Refining a minibinder against a Pirellulaceae phosphatase

The surface covered by this binder consisted mostly of loops, with a short stretch of helix along one edge. It offered exposed aromatic rings, charged side chains and open backbone. It belonged to the catalytic domain of a dual specificity phosphatase from Pirellulaceae, and the binder was a helical protein of 67 residues.

Target sequence: MTQDLFVGRFASRERLDELRSLNVTDILNVSDTASQLTTDDGPFRSVTWIDIEDRTLIPTDIAINAIDTIHQSLTDDGGRVYVHCMAGWNRSPTILWLYLIACGLDLDDAARFICANAFDAVPGHSLLVDSNLIATVQSHGRDNYLPHQRPTAIAAP

Starting binder: MSEEMKKKMERFVKMIDTYGDDAEYAVSFVKYRKLSKGDIKELIEKVKSTVKNGGENIVEALEELLQ

This is the structural model for those sequences.
């Protein structure tokens, strides 16, 4: 993970102290289960829930909304974003993978970055993404994300 | 094998409990973590010894990587 990007399992109430210790400012929940934490629970600037069904193709508008949320969180001053699903295996690594692809990384390089820093992650499973989504995300990032605002590495909490 | 690799294999087997006999998941896990052929053989044995029914697609796919 970069200093500012984290991926992992569900941000449950029991993990509040852990997330605080990582100085997480923004939480993006891409699971099918509503977030337990709110901005009242810590120094979180935002807690966003974008419901993504496991093992199902991610609708394009949902994927774009999710990666734009990550990008906004990182570009706001001092942003440190935790992207999560339930187990941290597929949905959240895939959303983060799509974000890195939008930032211009090659598909394999993005997967290697995530997998090197998040032991359990398997991003980009064909149940979640297809070639049309990948191409759309690449074009979206090329048109909308400035080169100097892009992350270089990923760490898991 | 290293302590780190043992942990990786234990977590991999737990993922099979959730997603079942998913060969794509298994191949990607191996590919992006650059597991050695020896590690892949140990992973195959772990799957066979831990998963009662199923895992045949995972085993077959991992065995193809040993070619």
């Amino acid at each position: 993970m970069t200093q500012d990007l984290f991926v992992g399992r569900f941000a449950s109430r029991e993990r509040l102290d852990e997330l605080r210790s990582l100085n997480v400012t923004d939480i993006l929940n891409v699971s099918d289960t509503a977030s337990q934490l709110t901005t009242d629970d810590g120094p979180f600037r935002s807690v966003t829930w974008i419901d993504i069904e496991d093992r199902t193709l991610i609708p394009t508008d949902i994927a774009i909304n999710a990666i734009d949320t990550i990008h906004q969180s990182l570009t706001d001053d001092g942003g440190r974003v935790y992207v999560h699903c339930m187990a941290g295996w597929n949905r959240s690594p895939t959303i983060l993978w799509l974000y890195l692809i939008a930032c211009g990384l090659d598909l394999d390089d993005a997967a290697r970055f995530i997998c090197a820093n998040a032991f359990d992650a398997v991003p980009g499973h064909s149940l979640l993404v297809d070639s049309n989504l990948i191409a759309t995300v690449q074009s979206h990032g090329r048109d909308n994300y400035l080169p100097h605002q892009r992350p270089t590495a990923i760490a898991a909490p | 094998m290293s302590e780190e690799m043992k942990k990786k294999m234990e977590r991999f087997v737990k993922m099979i409990d959730t997603y079942g006999d998913d060969a794509e998941y298994a191949v990607s896990f191996v590919k992006y973590r650059k597991l050695s052929k020896g590690d892949i053989k140990e992973l195959i044995e772990k799957v066979k010894s831990t998963v009662k029914n199923g895992g045949e697609n995972i085993v077959e796919a991992l065995e193809e990587l040993l070619q």

All structures and effects on binding described here came from prediction, and none from a laboratory experiment. Each step made replacements in the binder and was compared with the incumbent, the best design up to that point.

Step 1. The run began with p.Thr18Glu and p.Arg33Tyr. Thr18 had rested against the target's Trp89, while Arg33 lay on the target's Cys115 and hydrogen-bonded to the backbone of Ala118, Phe119 and Ala121. The pair was strongly disfavored by the calculation, which could no longer place the binder reliably. Arginine can donate hydrogen bonds to several backbone carbonyls at once and tyrosine cannot, a plausible cause, although Glu18 may have contributed.

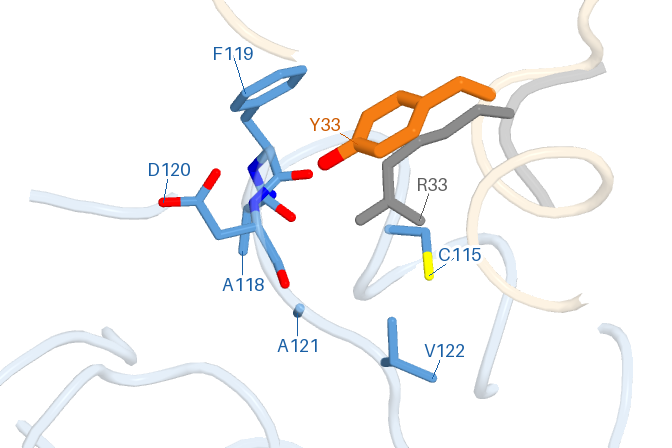
The p.Arg33Tyr variant is laid onto the incumbent's pose near target Cys115 and Ala118 to Val122, with the old side chain gray, the new one orange and target residues blue. Here and below, any dashes link polar atoms that lie close in one sampled model; the description keeps to bonds found in a majority of the models.

Step 2. Next came p.Lys8Glu and p.Tyr19Phe. Lys8 had touched the target's Phe119. Tyr19 had hydrogen-bonded to the target's Asp54 and Asn90 and leaned on Arg55 and Trp89. The modelled interaction got weaker. Glu8 still reached Phe119, but Phe19 kept only Trp89. Losing the hydroxyl probably cost polar contacts, though the charge reversal at position 8 could also have mattered.

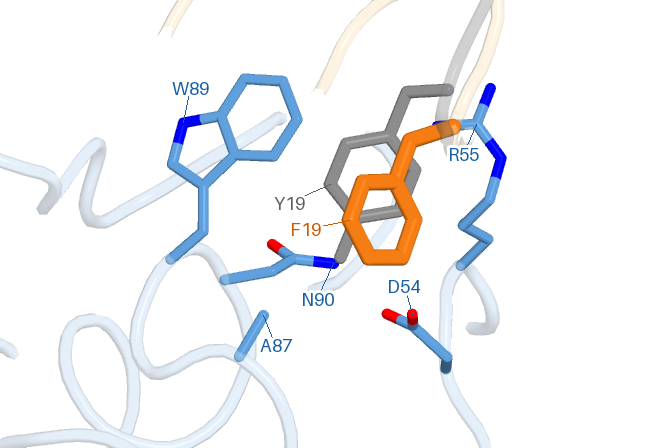
The p.Tyr19Phe replacement is shown with target Asp54, Arg55, Trp89 and Asn90.

Step 3. In the binder's second helix, p.Glu24His was paired with p.Tyr32Ser. Glu24 had sat against the target's His125 and hydrogen-bonded to Ser126. Tyr32 had lain along the target's helix, over Ala111, Arg112 and Cys115, with a hydrogen bond to Asp108. By the model, this variant was far less likely to bind, and its position was uncertain. Serine was presumably too small to cover that helix, and histidine a poor substitute for a carboxylate.

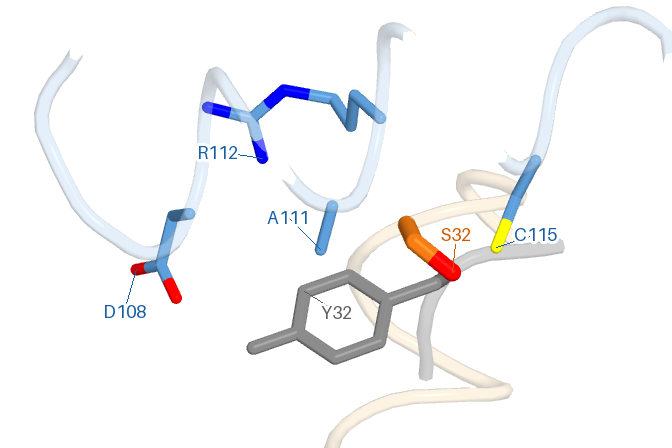
The p.Tyr32Ser replacement is shown beside target Asp108, Ala111, Arg112 and Cys115.

Step 4. This step combined p.Arg11Lys, p.Met15Arg, p.Glu24Ser and p.Tyr32Gln. Arg11 had formed a salt bridge with the target's Asp120, and Met15 had touched its Trp89. Glu24 and Tyr32 had met the target's Ser126 and helix, respectively. The set was predicted to be harmful. No dependable arrangement emerged, and with so many interface residues changed, none could be singled out.

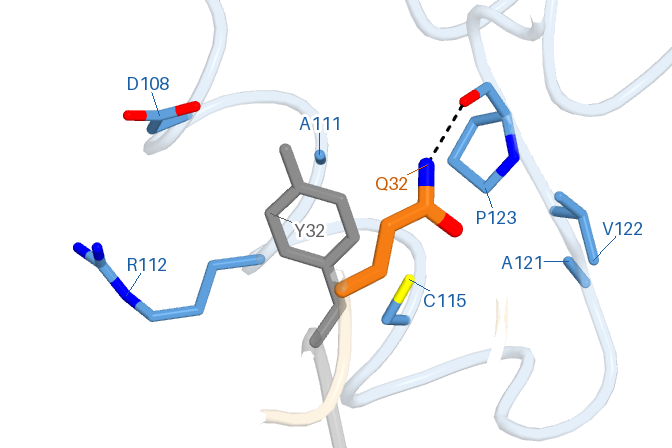
The p.Tyr32Gln replacement is shown among target Asp108, Ala111, Arg112, Cys115 and Ala121 to Pro123.

Step 5. Here p.Tyr32Glu again changed the residue on the target's helix, and p.Val51Gly changed a loop residue with no lasting target contact. The calculation disfavored the result. Glu32 touched only the target's Cys115, and the binder's Lys31 lost its salt bridge to Asp108. An acid seemed ill suited to replace a ring that donated a hydrogen bond to aspartate, though glycine might also have loosened the binder.

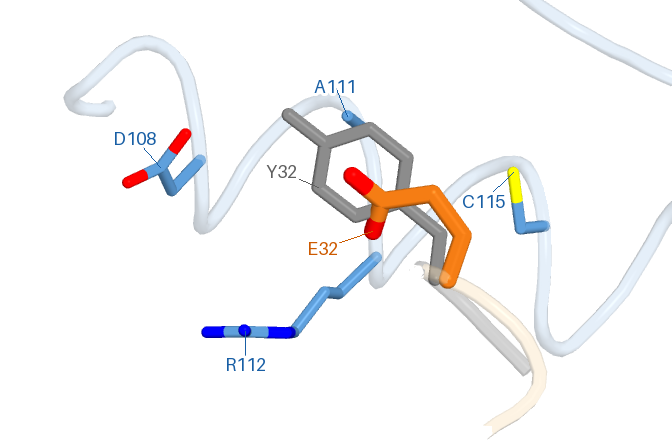
The p.Tyr32Glu replacement is shown facing target Asp108, Ala111, Arg112 and Cys115.

Step 6. The same p.Tyr32Glu was then joined by p.Tyr19Ile, at the residue that had bonded to the target's Asp54 and Asn90. The modelled interaction weakened. Ile19 retained only the target's Trp89, and Glu32 sat near the like charge of Asp108, whose bridge to the binder's Lys31 again disappeared. Charge repulsion and lost hydrogen bonds were both likely costs.

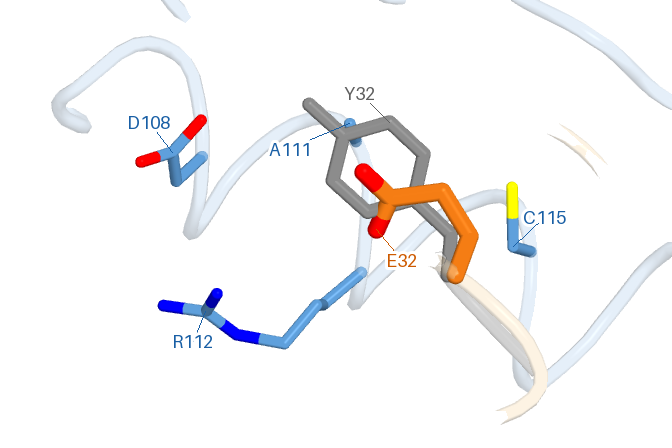
Target Asp108, Ala111, Arg112 and Cys115 are drawn around p.Tyr32Glu.

Step 7. The replacements p.Glu24Asn and p.Arg33Phe altered the binder's links to the target's Ser126 and to its backbone around Phe119. Binding became much less likely, by the model, and the complex could not be trusted in detail. A phenylalanine side chain has no hydrogen-bond donor, and asparagine is shorter than glutamate and uncharged, so either could have undone a polar attachment.

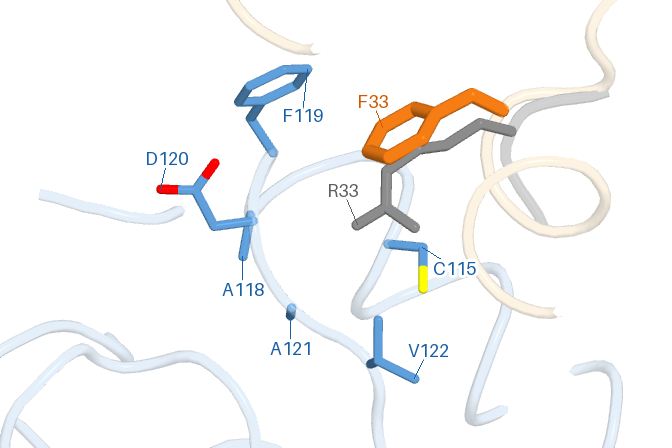
The p.Arg33Phe variant is laid onto the incumbent's pose by target Cys115 and Ala118 to Val122.

Step 8. Then came p.Lys8Phe, p.Arg11Lys, p.Tyr25Trp and p.Tyr32Val. Lys8 and Arg11 had both touched the target's Phe119, and Tyr32 its helix. Tyr25 had lain between the target's Asn90 and Val122, bonding to the backbone of Asp120. The combination was predicted to be very harmful and left the binder without a settled position. Removing the Tyr32 ring was one suspect among several.

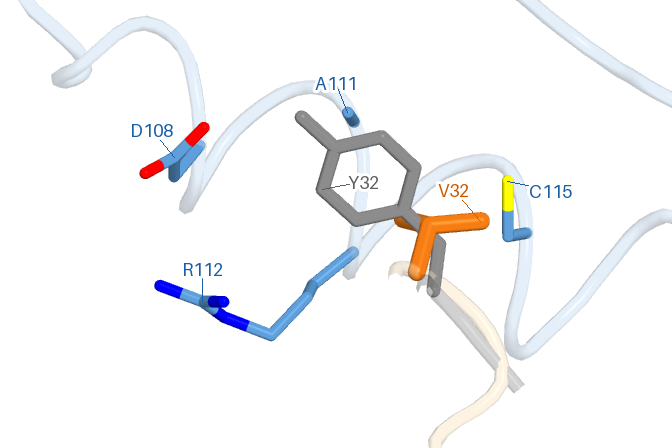
The p.Tyr32Val variant is laid onto the incumbent's pose beside target Asp108, Ala111, Arg112 and Cys115.

Step 9. This step made p.Met9Ile, at a residue without steady target contact, and p.Tyr25Arg, at the ring next to the target's Asn90 and Val122. The change was predicted to be harmless, with no clear gain, and the incumbent stayed. Arg25 hydrogen-bonded to Asn90 and still touched Val122, while the binder's Asp22 lost its salt bridge to the target's Arg55. A long side chain with a polar tip could apparently stand in for tyrosine.

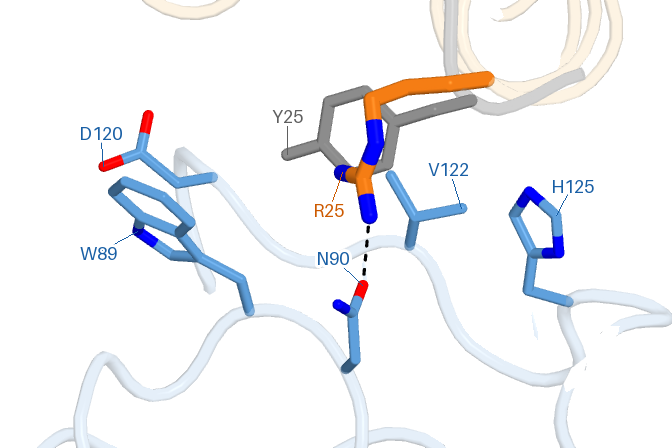
The p.Tyr25Arg replacement is shown with target Trp89, Asn90, Asp120, Val122 and His125.

Step 10. Leucines entered through p.Ile16Leu and p.Ser28Leu. Ile16 had made no steady contact, and Ser28 had only grazed the target's Val122. The calculation favored this design, which became the incumbent with both replacements. Leu28 nestled against the target's Val122 and His125, while Leu16 stayed out of contact. The binder's Phe12 also reached Val122, and Tyr25 gained hydrogen bonds to the target's Arg55 and Asn90, though Tyr19 let go of Asn90. Filling a gap beside a nonpolar side chain was the likeliest benefit, but Leu28 was never tested alone.

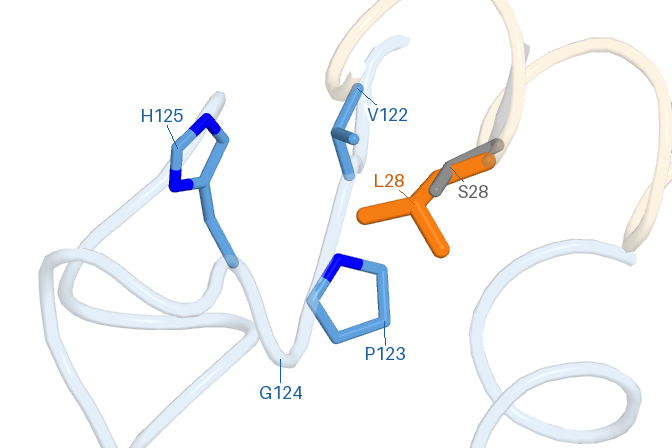
The p.Ser28Leu replacement is shown against target Val122, Pro123, Gly124 and His125.

Step 11. The new incumbent received p.Tyr25Leu and p.Arg33Lys. Tyr25 had been bonding to the target's Arg55 and Asn90, and Arg33 to the backbone of its Phe119 and Ala121. The variant was less likely to bind, by the model. Leu25 touched Val122 and His125 but made no hydrogen bonds, Lys33 held only Phe119, and the binder's Tyr32 lost the target's Asp108. Keeping the positive charge at position 33 did not seem to preserve arginine's wider reach.

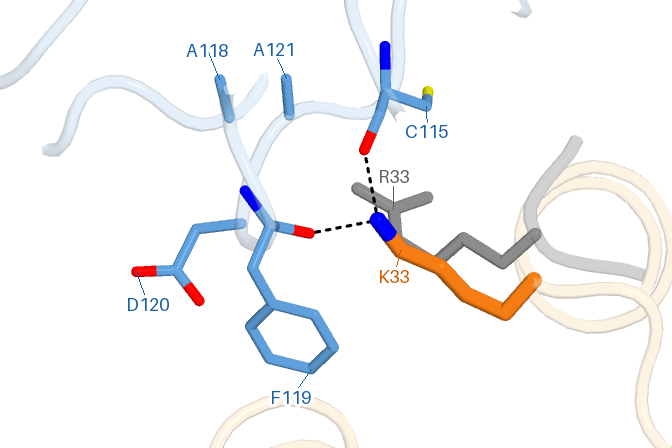
The p.Arg33Lys replacement is shown near target Cys115 and Ala118 to Ala121.

Step 12. The next set was p.Lys8Val, p.Phe12Tyr, p.Met15Leu and p.Leu28Phe. Lys8 had touched the target's Phe119, and the others had all met its Val122, with Met15 also on Trp89 and Leu28 on His125. The modelled interaction got much weaker. Val8 kept Phe119, but Tyr12 and Leu15 lost steady contact, and Phe28 traded His125 for Cys115 and Pro123. The bulkier ring may have upset a close fit, although the losses in the binder's first helix could equally explain the result.

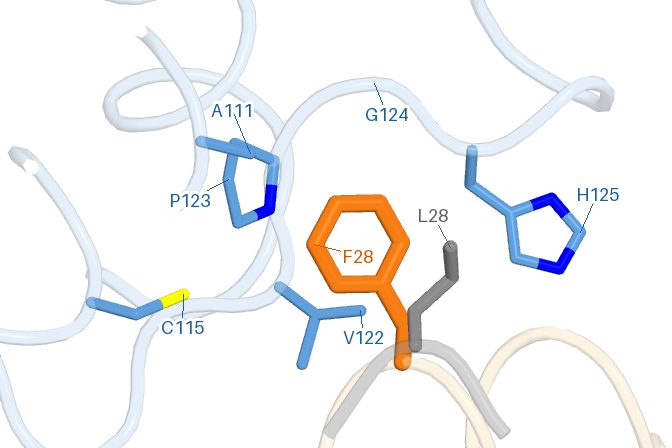
The p.Leu28Phe replacement is shown with target Ala111, Cys115 and Val122 to His125.

Step 13. Both p.Lys31Asn and p.Tyr32Phe concerned partners of the target's Asp108, which Lys31 had held by a salt bridge and Tyr32 by a hydrogen bond. The calculation strongly disfavored them and gave no reliable placement. Since phenylalanine kept the ring, the result suggested that polar contact with Asp108 mattered, without showing which partner mattered more.

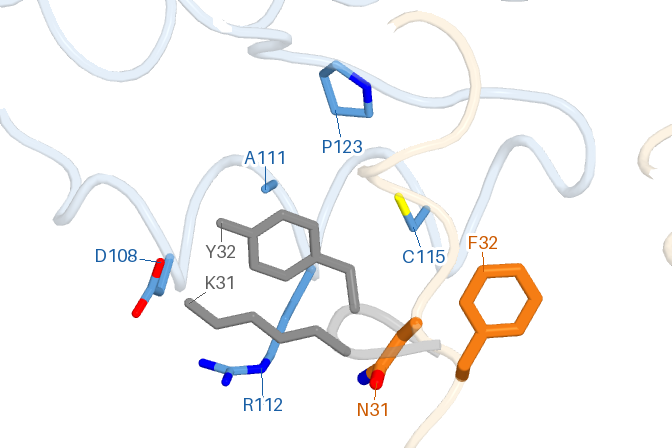
The variant carrying p.Tyr32Phe and p.Lys31Asn is laid onto the incumbent's pose by target Asp108, Ala111, Arg112 and Cys115.

Step 14. Aromatic rings were introduced by p.Arg11Trp and p.Glu24Phe. Arg11 had paired with the target's Asp120, and Glu24 had bonded to the side chain and backbone of its Ser126. The predicted harm was large, and the binder's position became doubtful. Neither ring could supply the charge it replaced, which probably left those target groups without suitable partners.

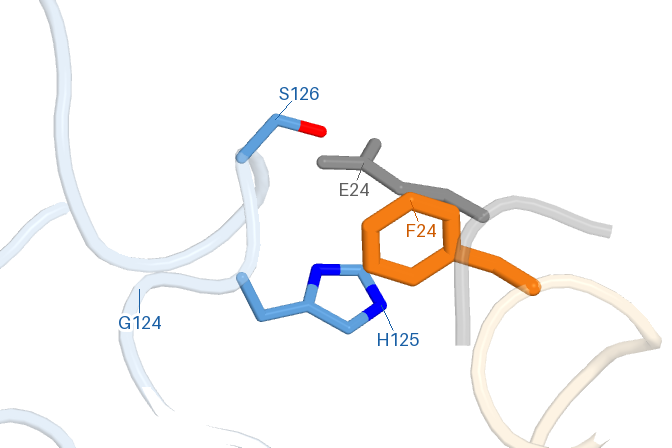
The p.Glu24Phe replacement is shown beside target Gly124, His125 and Ser126.

Step 15. This step brought together p.Met9Leu, p.Tyr19Glu, p.Val27Leu and p.Lys34Asp. Met9 and Val27 had lacked steady contacts. Tyr19 had bonded to the target's Asp54 and touched Arg55 and Trp89, and Lys34 had sat near the like charge of the target's Arg112. The modelled interaction got stronger, and the whole set was carried forward. Glu19 formed a salt bridge with Arg55 and kept Trp89, despite lying close to Asp54. Asp34 just brushed Arg112, Leu9 skimmed the target's Phe119, and Leu27 stayed clear. The binder's Met5 and Phe29 also came to rest on Phe119. Better charge matching with the target's arginines was a plausible reason, though no replacement was isolated.

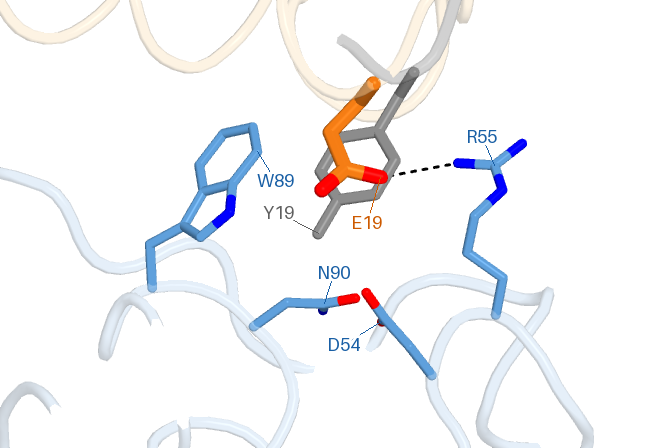
The p.Tyr19Glu replacement is shown with target Asp54, Arg55, Trp89 and Asn90.

Step 16. The replacements p.Thr18Glu and p.Lys46Phe fell in the binder's first and third helices, at residues with no steady target contact in the incumbent. They were predicted to be harmful. Neither new side chain engaged the target, and the binder's Arg11 lost its close packing with the target's Asp120. The contacts did not really explain this outcome.

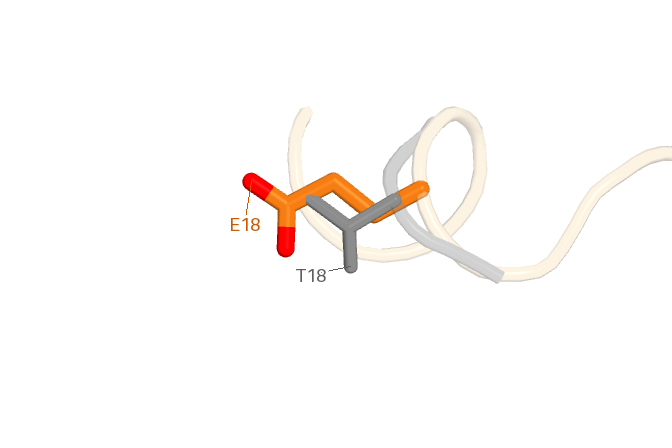
The p.Thr18Glu replacement is shown with no target residue near enough to be drawn.

The best design was therefore that of step 15, carrying p.Met9Leu, p.Ile16Leu, p.Tyr19Glu, p.Val27Leu, p.Ser28Leu and p.Lys34Asp. By the model it was far more likely to bind than the start, and its interface was predicted with confidence.

Final binder: MSEEMKKKLERFVKMLDTEGDDAEYALLFVKYRDLSKGDIKELIEKVKSTVKNGGENIVEALEELLQ

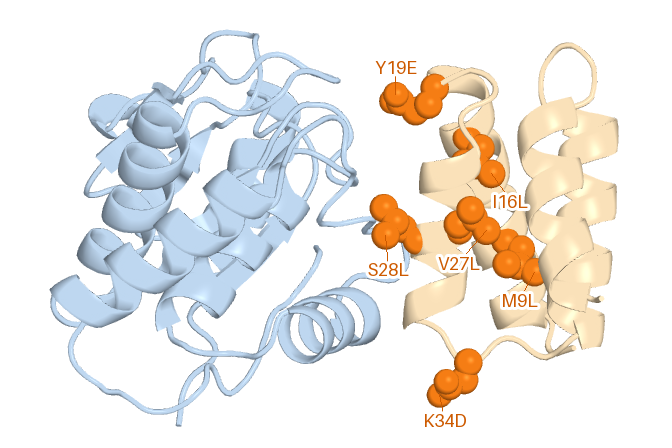
The whole final complex is shown with the target pale blue, the binder pale orange and the side chains that differ from the start as orange spheres.

What, then, did this target want? With the caution that replacements always came in groups, the predictions favored a nonpolar center ringed by well-matched polar groups. In the center, the binder's Leu28 covered the target's Val122 and His125, Phe12 and Met15 met Trp89, and Met5, Lys8 and Phe29 gathered around Phe119. Position 25 suited a long side chain with a polar tip, tyrosine or arginine, within reach of the target's Asn90.

Around that center, the predictions favored tyrosine at binder position 32 for the target's helix and Asp108, arginine at 33 for the exposed backbone, glutamate at 24 for Ser126, and arginine at 11 for Asp120. Every variant that changed one of these was disfavored. Binder position 19 suited a polar residue, with Glu19 joining Asp22 at the target's Arg55 in the best design. The calculations argued against purely nonpolar side chains at these polar sites, an acid facing the target's Asp108, and probably a ring as bulky as phenylalanine at binder position 28.